Q: The target is the amino acid-binding protein of a branched-chain amino acid ABC transporter from an unclassified Desulfovibrio.

Target sequence: MTKIKGAAPEAMFIAGYYPEGALIADQSKKIGLNIPKMGADGFDNADYVKLGGAAVENTYLTAPFLVETAGADAKKFIDAFKAKYNRDVDWMSANAYDAAGIMAEAIAKVGADRTKIRDYLASLSSPEKGYKGVTGVNYFDANGDCLKPAYVKVVKDGKFVPAPKQMN

Starting minibinder: GLSEEGKARFAHRFSEGMEAAEERLIRFAKEQGASPEEIEELLRIFRRFNFRLNRRIIERYLFGKN

In silico complex, binder last:
């Protein structure tokens, strides 16, 4: 897979998928790289800022998806995750749960064939055709990007505030 | 920077979400009769697909795309 040159250091790209994002952000700051950060938000938001201090300034987080917007299946997942891991579920973990569910439905419908799975995922191309998961209805554009809305916060002056641009 | 305790707690929390998701997929694939080789391929597909669920947010807020 070819990395996108100049888009971000490999470490920050990995932080979007791995639990070491705050550590990588801190290392980047220590060597003088002034790049935006995306971190996990499964912590109590105060704990993330407390643990990271100035190193987590300008970190973007999805807000916790709210219990108020969750359906019955989403509430079961939220409660089960909290019971198993003794913490509230974060948006990225909920996305991963839905990704696994979408894959399972693809396998059930078309089998474990790489090409047929890809075609099935591409067929989820509008809200009406989308997969109803714990993070909302999952559907994708022609580039394969998920189009469901997300609420985003950013750390400014040690506080989470709404990001200036939202995904809605 | 982060303390040693903060680093350990942060890393542990991140891995739990991916662990739960992969366990869900592996269990389902085994129920469907997938071989170990098929399960490994499905996990590779899953990890790339999971990136796509977050791609627009990553690109907008980390790389400055509109």
């Amino acid at each position: 897979m070819t990395k996108i040159k100049g888009a971000a250091p490999e470490a920050m790209f990995i932080a979007g998928y791995y639990p070491e994002g705050a550590l990588i952000a801190d290392q980047s700051k220590k060597i003088g790289l002034n790049i935006p950060k995306m971190g996990a938000d499964g912590f109590d938001n105060a704990d993330y800022v407390k643990l990271g201090g100035a190193a987590v300034e300008n970190t973007y987080l999805t807000a916790p998806f709210l219990v108020e917007t969750a359906g019955a299946d989403a509430k079961k997942f939220i409660d089960a995750f909290k019971a198993k891991y003794n913490r509230d579920v974060d948006w990225m973990s909920a996305n991963a749960y839905d990704a696994a569910g979408i894959m399972a439905e693809a396998i059930a419908k078309v089998g474990a064939d790489r090409t047929k799975i890809r075609d099935y995922l591409a067929s989820l191309s509008s809200p009406e055709k989308g997969y109803k998961g714990v993070t909302g209805v999952n559907y994708f554009d022609a580039n394969g990007d998920c189009l469901k809305p997300a609420y985003v916060k950013v750390v400014k002056d040690g506080k989470f505030v709404p990001a200036p641009k939202q995904m809605n | 920077g982060l303390s040693e305790e903060g680093k350990a707690r942060f890393a542990h929390r991140f891995s739990e979400g991916m662990e739960a998701a992969e366990e869900r997929l592996i269990r389902f694939a085994k129920e469907q009769g997938a071989s170990p080789e098929e399960i490994e391929e499905l996990l590779r597909i899953f990890r790339r697909f999971n990136f796509r669920l977050n791609r627009r947010i990553i690109e907008r807020y980390l790389f400055g795309k509109n």

A: All structures and outcomes here are computed predictions, not measurements, and real binding may differ.

Q: Is the binder predicted to be worse after K7R+R56F than at the start?

A: Yes, it binds worse in the prediction. Binder Arg56 lies against target Asp145 and Leu147 and hydrogen-bonds to the Cys146 backbone, while binder Lys7 has no stable contact. The variant cannot be placed reliably. Losing arginine's hydrogen bond is a plausible cause, but neither substitution is tested alone. The start remains the working design.

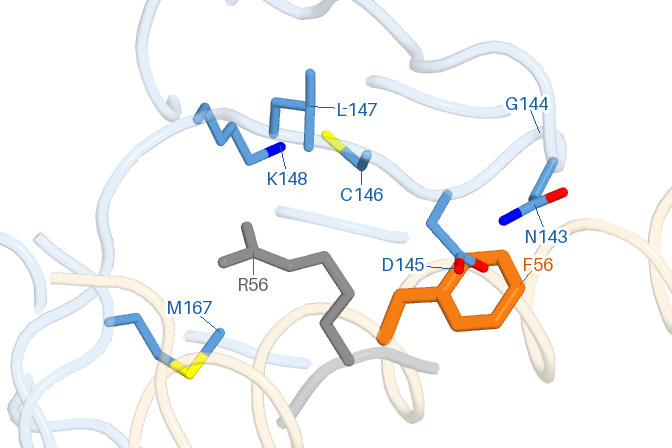
R56F overlaid on the earlier pose, with the old side chain gray, the new one orange and target residues, including Asp145, Cys146 and Leu147, blue. Dashes in these pictures mark polar contacts in a single prediction; the text counts only contacts that most of the models share.

Q: Claim: A34Y+F49L gives a better binder than the working design. Agree or disagree?

A: Agree, it is predicted to bind better, and both substitutions are kept. In the binder's loop, Tyr34 reaches target Ile107 and Ala112, where alanine has no lasting partner. On its second helix, Leu49 keeps phenylalanine's contacts with target Ala99, Ile102 and Phe140, trading Leu121 for Met103. Either change could improve the nonpolar fit.

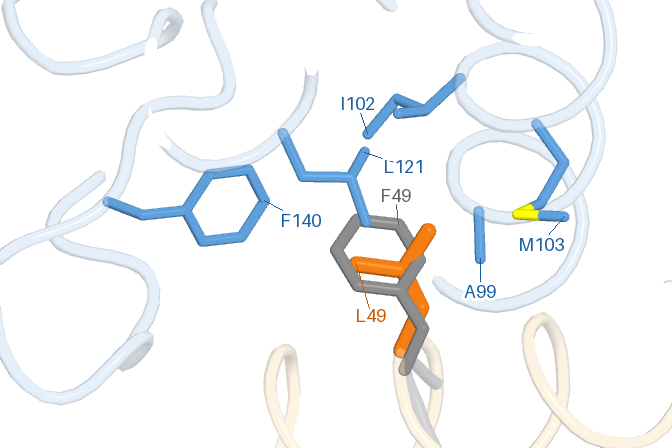
F49L among target Ala99, Ile102, Met103, Leu121 and Phe140.

Q: Categorise L49R: affinity-enhancing, affinity-reducing or affinity-neutral.

A: Strongly affinity-reducing in the prediction, so Leu49 stays. This binder leucine sits among target Ala99, Ile102, Met103 and Phe140, and the arginine variant finds no dependable placement. Burying a charge in such oily surroundings probably costs too much.

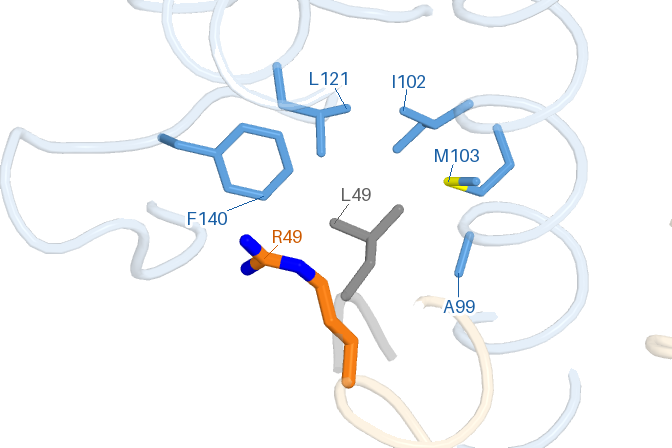
L49R overlaid on the earlier pose, with target Ala99, Ile102, Met103 and Phe140.

Q: Does F63V+K65Q make a worse binder than the working design?

A: No, predicted binding is about the same, and the pair is dropped. Binder position 63 has no regular partner with either side chain, and Gln65 loses only lysine's faint brush with target Pro36. Although the pose shifts, these end positions seem to contribute little.

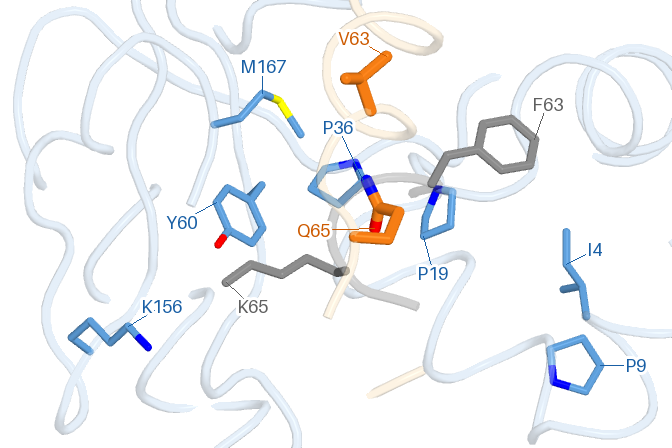
F63V+K65Q, with target residues including Pro19, Pro36 and Tyr60.

Q: Claim: L53E improves on the working design. Agree or disagree?

A: Disagree; it is expected to bind far worse and is discarded. Leu53, on the binder's second helix, nestles against target Asn95, Ala99, Phe140 and Cys146. With glutamate, the binding arrangement becomes uncertain. A carboxylate there would probably shed water without gaining a compensating partner.

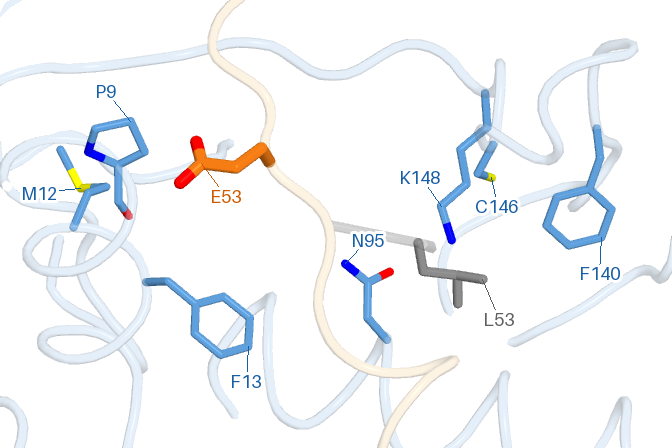
L53E overlaid on the earlier pose, with target Asn95, Phe140 and Cys146.

Q: Is L2M affinity-enhancing, affinity-reducing or affinity-neutral?

A: Affinity-neutral as modelled, so it is not adopted. The pose moves, but neither leucine nor methionine at the binder's N-terminal end holds a contact with the target.

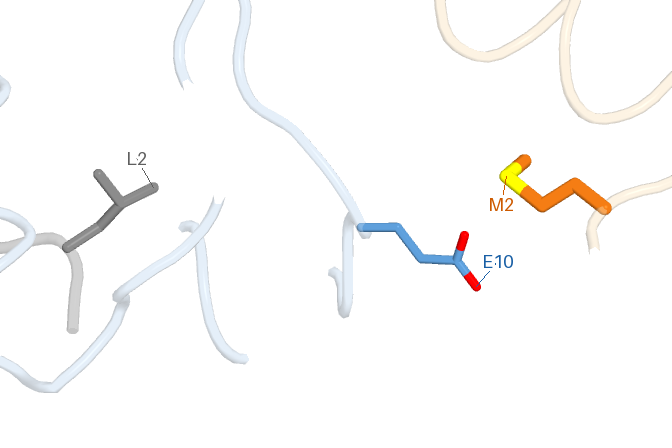
L2M with target Glu10, the old binder overlaid on the new pose.

Q: Is the binder worse after A20K+F46Y?

A: Yes, far worse by prediction, so both are rejected. Ala20, on the binder's first helix, touches target Tyr85, whereas lysine does not. Binder Phe46 covers target Ala96, Ala99, Ala100 and Met103, but tyrosine retains only Ala99. The binder shifts, losing polar links to target Lys84 and Arg87. A hydroxyl may suit the nonpolar patch poorly, or lysine may be too large; this trial cannot separate them.

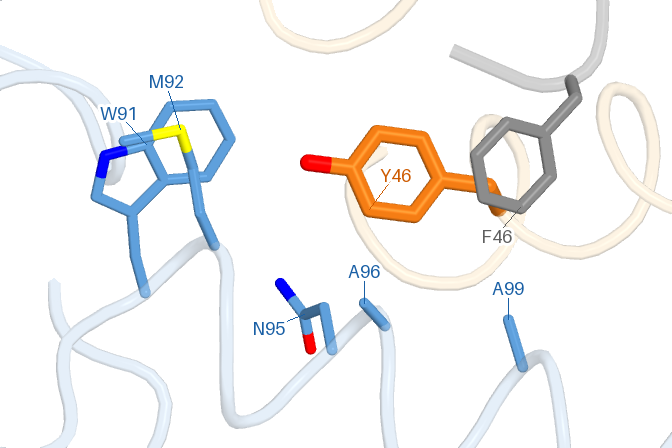
F46Y with target Asn95, Ala96 and Ala99, the old binder overlaid on the new pose.

Q: Claim: L2Y+N50M binds better than the working design. Agree or disagree?

A: Disagree; it is computed to be about equal, and neither is kept. Binder position 2 remains unengaged. Met50, on the second helix, extends asparagine's contact with target Ala96 to Asn95 and Ala99. However, the pose shifts and binder Glu23 loses its salt bridge to target Lys84, so gains and losses may cancel.

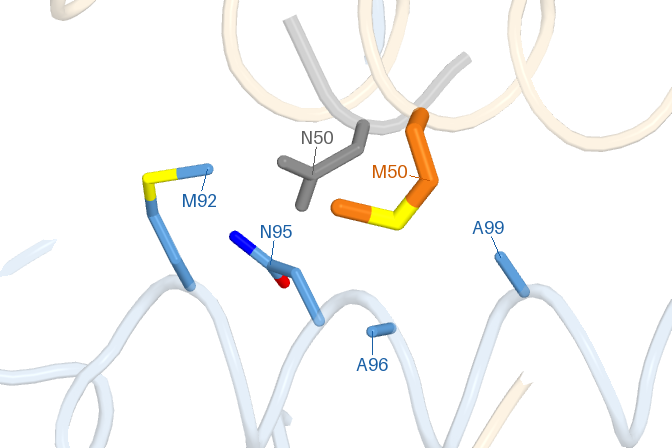
N50M beside target Met92, Asn95, Ala96 and Ala99.

Q: How would you categorise the effect of R52L on affinity?

A: Affinity-reducing in the model, so Arg52 stays on the binder's second helix. It only grazes the target loop from Asn143 to Cys146, and leucine grazes Gly144 and Cys146. These faint contacts do not explain the result, though lost attraction to target Asp145 might contribute.

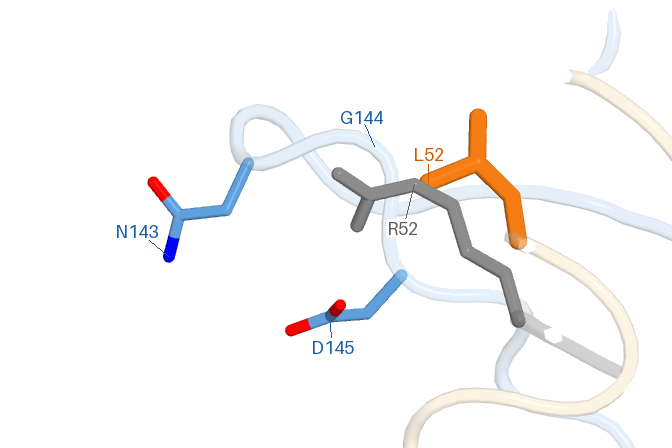
R52L beside target Asn143, Gly144 and Asp145.

Q: Is L2S+E23T worse than the working design?

A: No, it is expected to bind about the same and is set aside. Binder position 2 again has no partner. On the first helix, Thr23 gives up glutamate's salt bridge to target Lys84, suggesting that the bridge is dispensable, although a new hydrogen bond from binder Arg52 to the target Gly144 backbone may compensate.

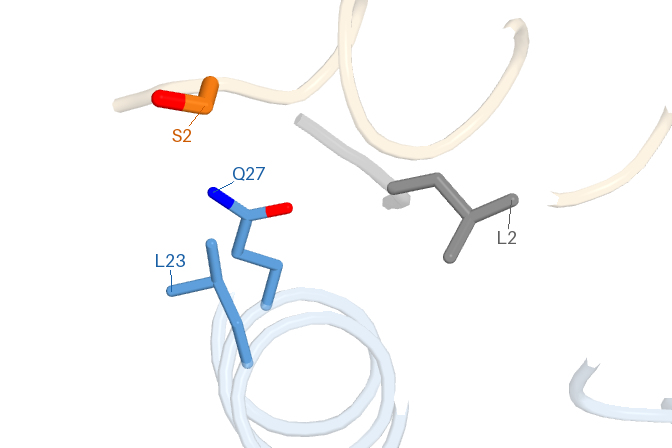
L2S with target Leu23 and Gln27, the old binder overlaid on the new pose.

Q: Claim: F14Y+K65F makes a better binder. Agree or disagree?

A: Disagree; predicted binding is about equal, and the working design stands. Either ring at binder position 14 rests on target Met92. Binder Phe65 meets target Met38, where lysine only skims Pro36, but that added nonpolar contact brings no evident benefit.

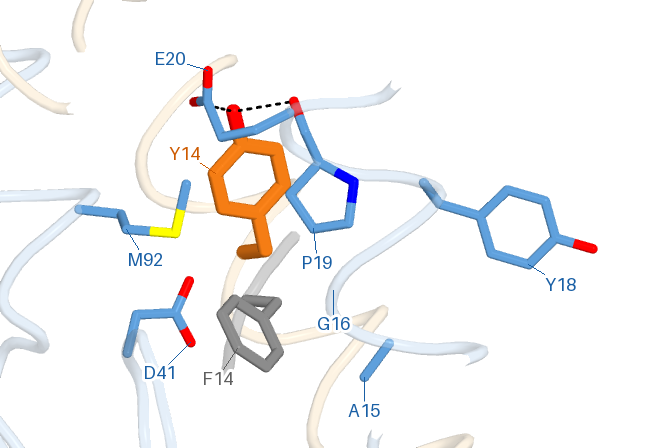
F14Y with target residues including Tyr18, Pro19 and Met92.

Q: Categorise A21I+Y34K: enhancing, reducing or neutral for affinity.

A: Neutral in the prediction, so neither carries forward. Binder Ile21 reaches beyond alanine's partner, target Ala96, to Ser93 and Tyr97. Binder Lys34 keeps target Ala112 but loses Ile107, and in the shifted pose binder Arg24 leaves target Tyr97 and Ala100. The changes may offset each other.

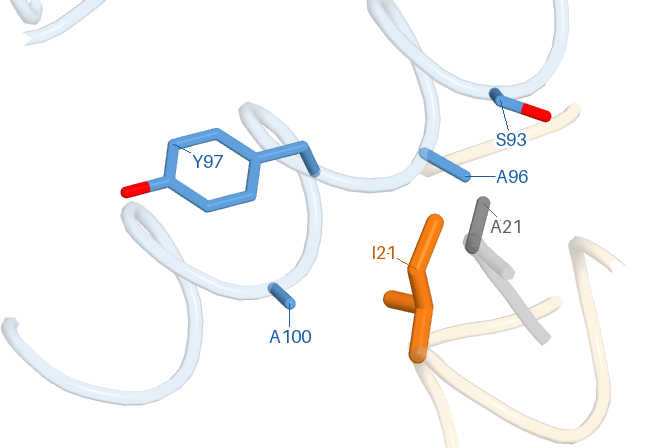
A21I beside target Ser93, Ala96, Tyr97 and Ala100.

Q: Is the binder worse after R9E?

A: No, it is predicted to bind better, and Glu9 joins the working design. Arginine at this first-helix position has no persistent contact, and glutamate only brushes target Tyr18 and Pro19. The pose adjusts, bringing binder Phe10 against target Met92 and binder Ala20 against target Phe81. The charge reversal may help indirectly through this repositioning, since its own contacts explain little.

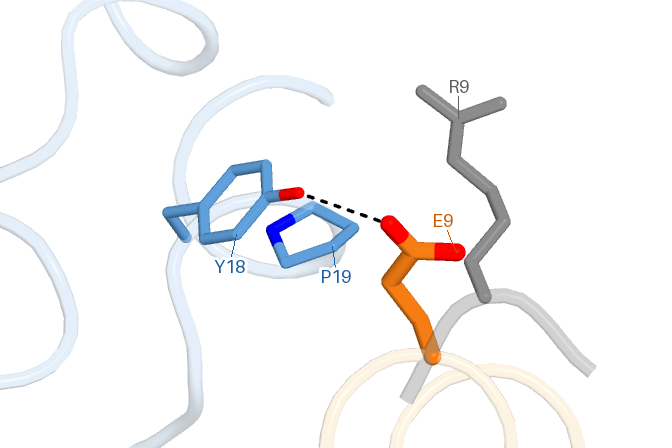
R9E with target Tyr18 and Pro19, the old binder overlaid on the new pose.

Q: Claim: E16W+I57V beats the working design. Agree or disagree?

A: Disagree; modelled binding is far worse, and both are dropped. Binder Glu16 has a salt bridge to target Arg87 and a backbone hydrogen bond with Tyr85. Tryptophan lies against target Phe81, Tyr85 and Arg87 but makes neither bond, and binder Arg13 and Glu19 lose hydrogen bonds nearby. Shortening binder Ile57 keeps target Trp91 but loses Asp41. The disrupted polar network is a likely cause, though valine may share the blame.

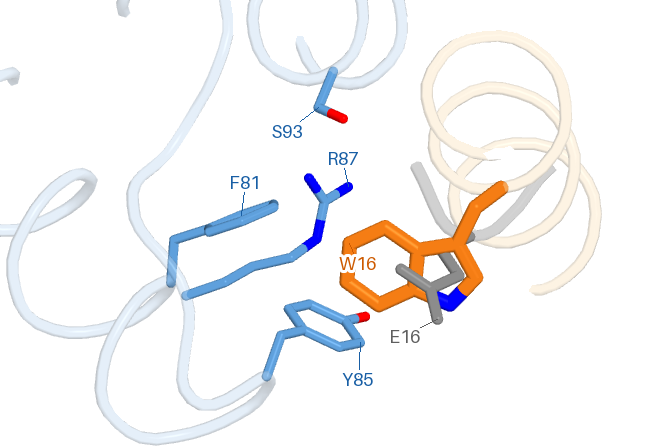
E16W beside target Phe81, Tyr85, Arg87 and Ser93.

Q: Does F28L+L49N count as affinity-enhancing, affinity-reducing or affinity-neutral?

A: Strongly affinity-reducing as computed, so neither is kept. Phe28, on the binder's first helix, covers target Ala104 and Ile107, while binder Leu49 now touches target Ala99, Ile102, Met103, Leu121 and Phe140. The variant has no trustworthy placement. A polar side chain probably suits that pocket poorly, as the arginine trial suggests, but losing the ring at 28 may also matter.

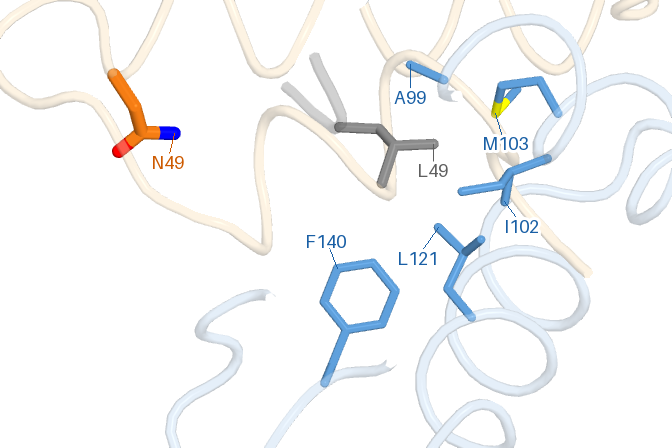
L49N overlaid on the earlier pose, with target Ala99, Ile102, Met103 and Phe140.

Q: Is the binder worse after N54D than the working design is?

A: Yes, it is predicted to bind worse, so binder Asn54 stays. It fits against target Met92 and Asn95 and hydrogen-bonds to the latter. Aspartate keeps a bond to Asn95 but leans on target Trp91 instead, while hydrogen bonds to target Tyr18 and Gly42 vanish elsewhere. A neutral amide probably suits this partly nonpolar spot better than a charge.

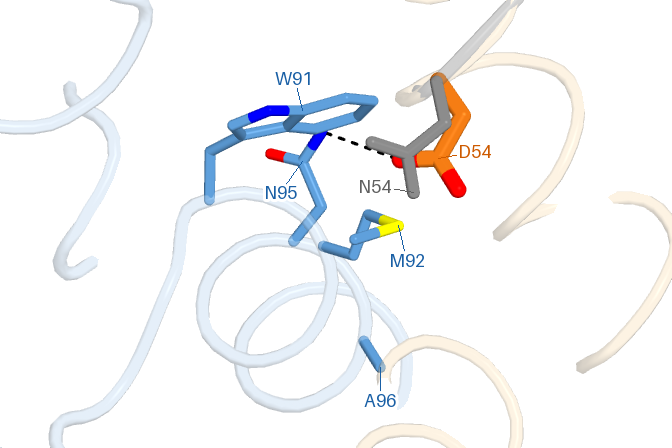
N54D beside target Trp91, Met92, Asn95 and Ala96.

Q: Claim: Y34L+N50W gives a better binder. Agree or disagree?

A: Disagree; it is expected to bind worse and is dropped. Binder Leu34 keeps tyrosine's partners, target Ile107 and Ala112, and binder Trp50, like asparagine, touches only target Ala96. The pose shifts, and binder Leu42 leaves target Ala112. Tryptophan's bulk may displace the helix, but the contacts do not settle which substitution is responsible.

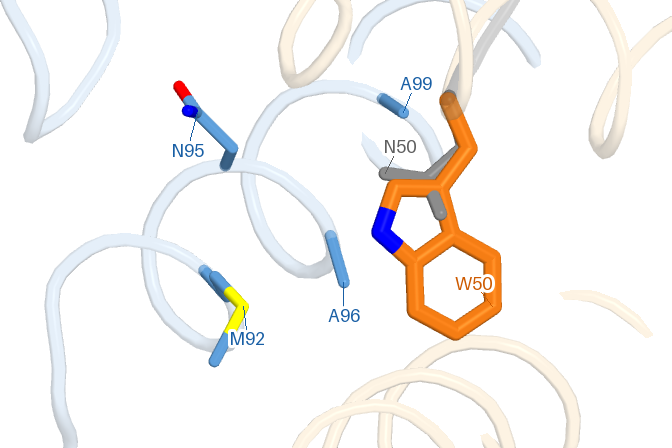
N50W beside target Met92, Asn95, Ala96 and Ala99.

Q: Categorise E16Q+L42F: enhancing, reducing or neutral for affinity.

A: Affinity-enhancing in the prediction, and both enter the working design. Binder Gln16 keeps the backbone hydrogen bond with target Tyr85, swaps the Arg87 salt bridge for a hydrogen bond and adds contact with Phe81. Binder Phe42 retains target Ile107 and Ala112, trading Met103 for Ile117. The ring may fill that nonpolar patch better while glutamine preserves the polar links, though neither can be credited alone.

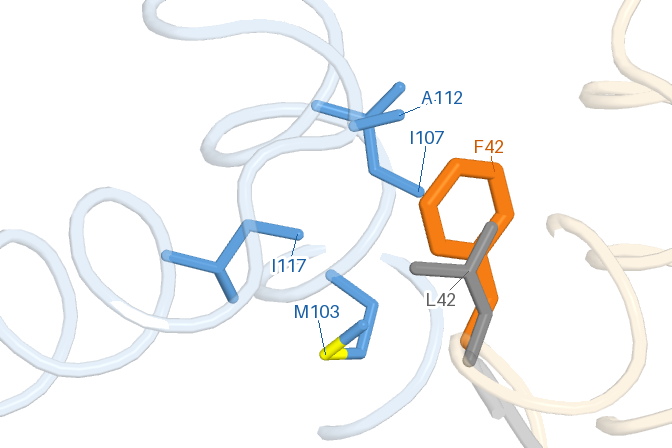
L42F among target Met103, Ile107, Ala112 and Ile117.

Q: Does F14Y+R48K make the binder worse?

A: No, modelled binding is about the same, so the pair is left out. Binder Tyr14 again rests on target Met92, as phenylalanine does. Binder Arg48 has no lasting partner, while lysine sits near the similarly charged target Arg114. Any repulsion may be small, or offset by a hydrogen bond from binder Tyr61 to the target Gly42 backbone.

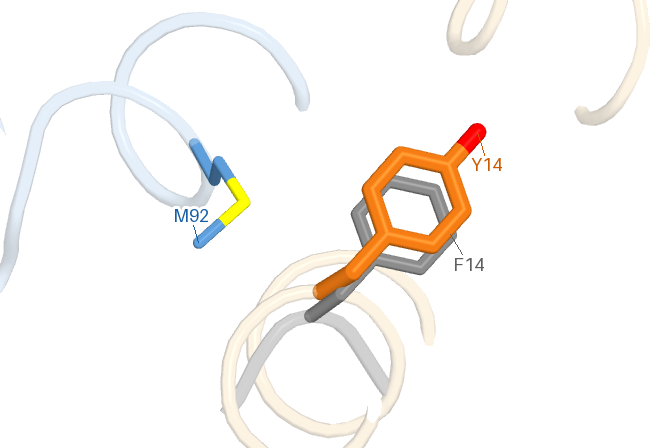
F14Y beside target Met92.

Q: Which design is best overall?

A: The one carrying R9E+E16Q+A34Y+L42F+F49L. It is predicted to bind far better than the start, with a confidently modelled interface.

Final sequence: GLSEEGKAEFAHRFSQGMEAAEERLIRFAKEQGYSPEEIEEFLRIFRRLNFRLNRRIIERYLFGKN

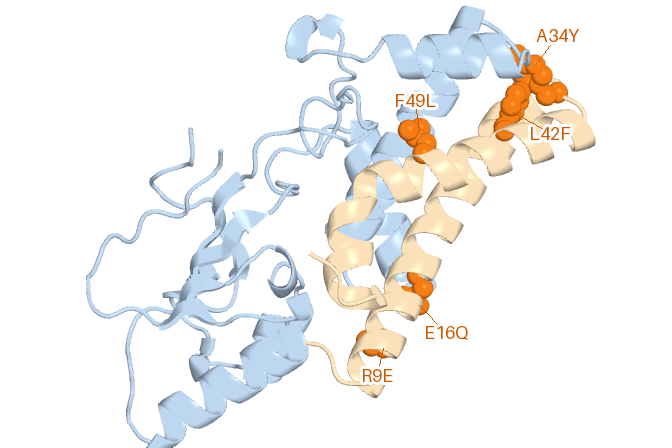
The final complex, with the target pale blue, the binder pale orange and the side chains that differ from the start as orange spheres.

Q: What does this target want from a binder?

A: The predictions favor a nonpolar face against the target helix running through Ala99, Met103 and Ile107. Binder Leu49 and Leu53 also reach target Phe140, and rings at binder positions 28, 34, 42 and 46 extend the covered surface.

Around that core, they favor polar partners: binder Gln16 for target Tyr85 and Arg87, binder Arg52 beside the target's Gly144 loop, and neutral binder Asn54 for target Asn95. Glutamate is preferred to arginine at binder position 9, while the substitutions tried near the chain ends make little difference.

The clearest things to avoid are arginine at binder position 49, glutamate at 53, leucine at 52 and aspartate at 54. Trp16, Lys20, Tyr46, Asn49 and Trp50 in the binder also accompany weaker predicted binding, but each appears only alongside another substitution.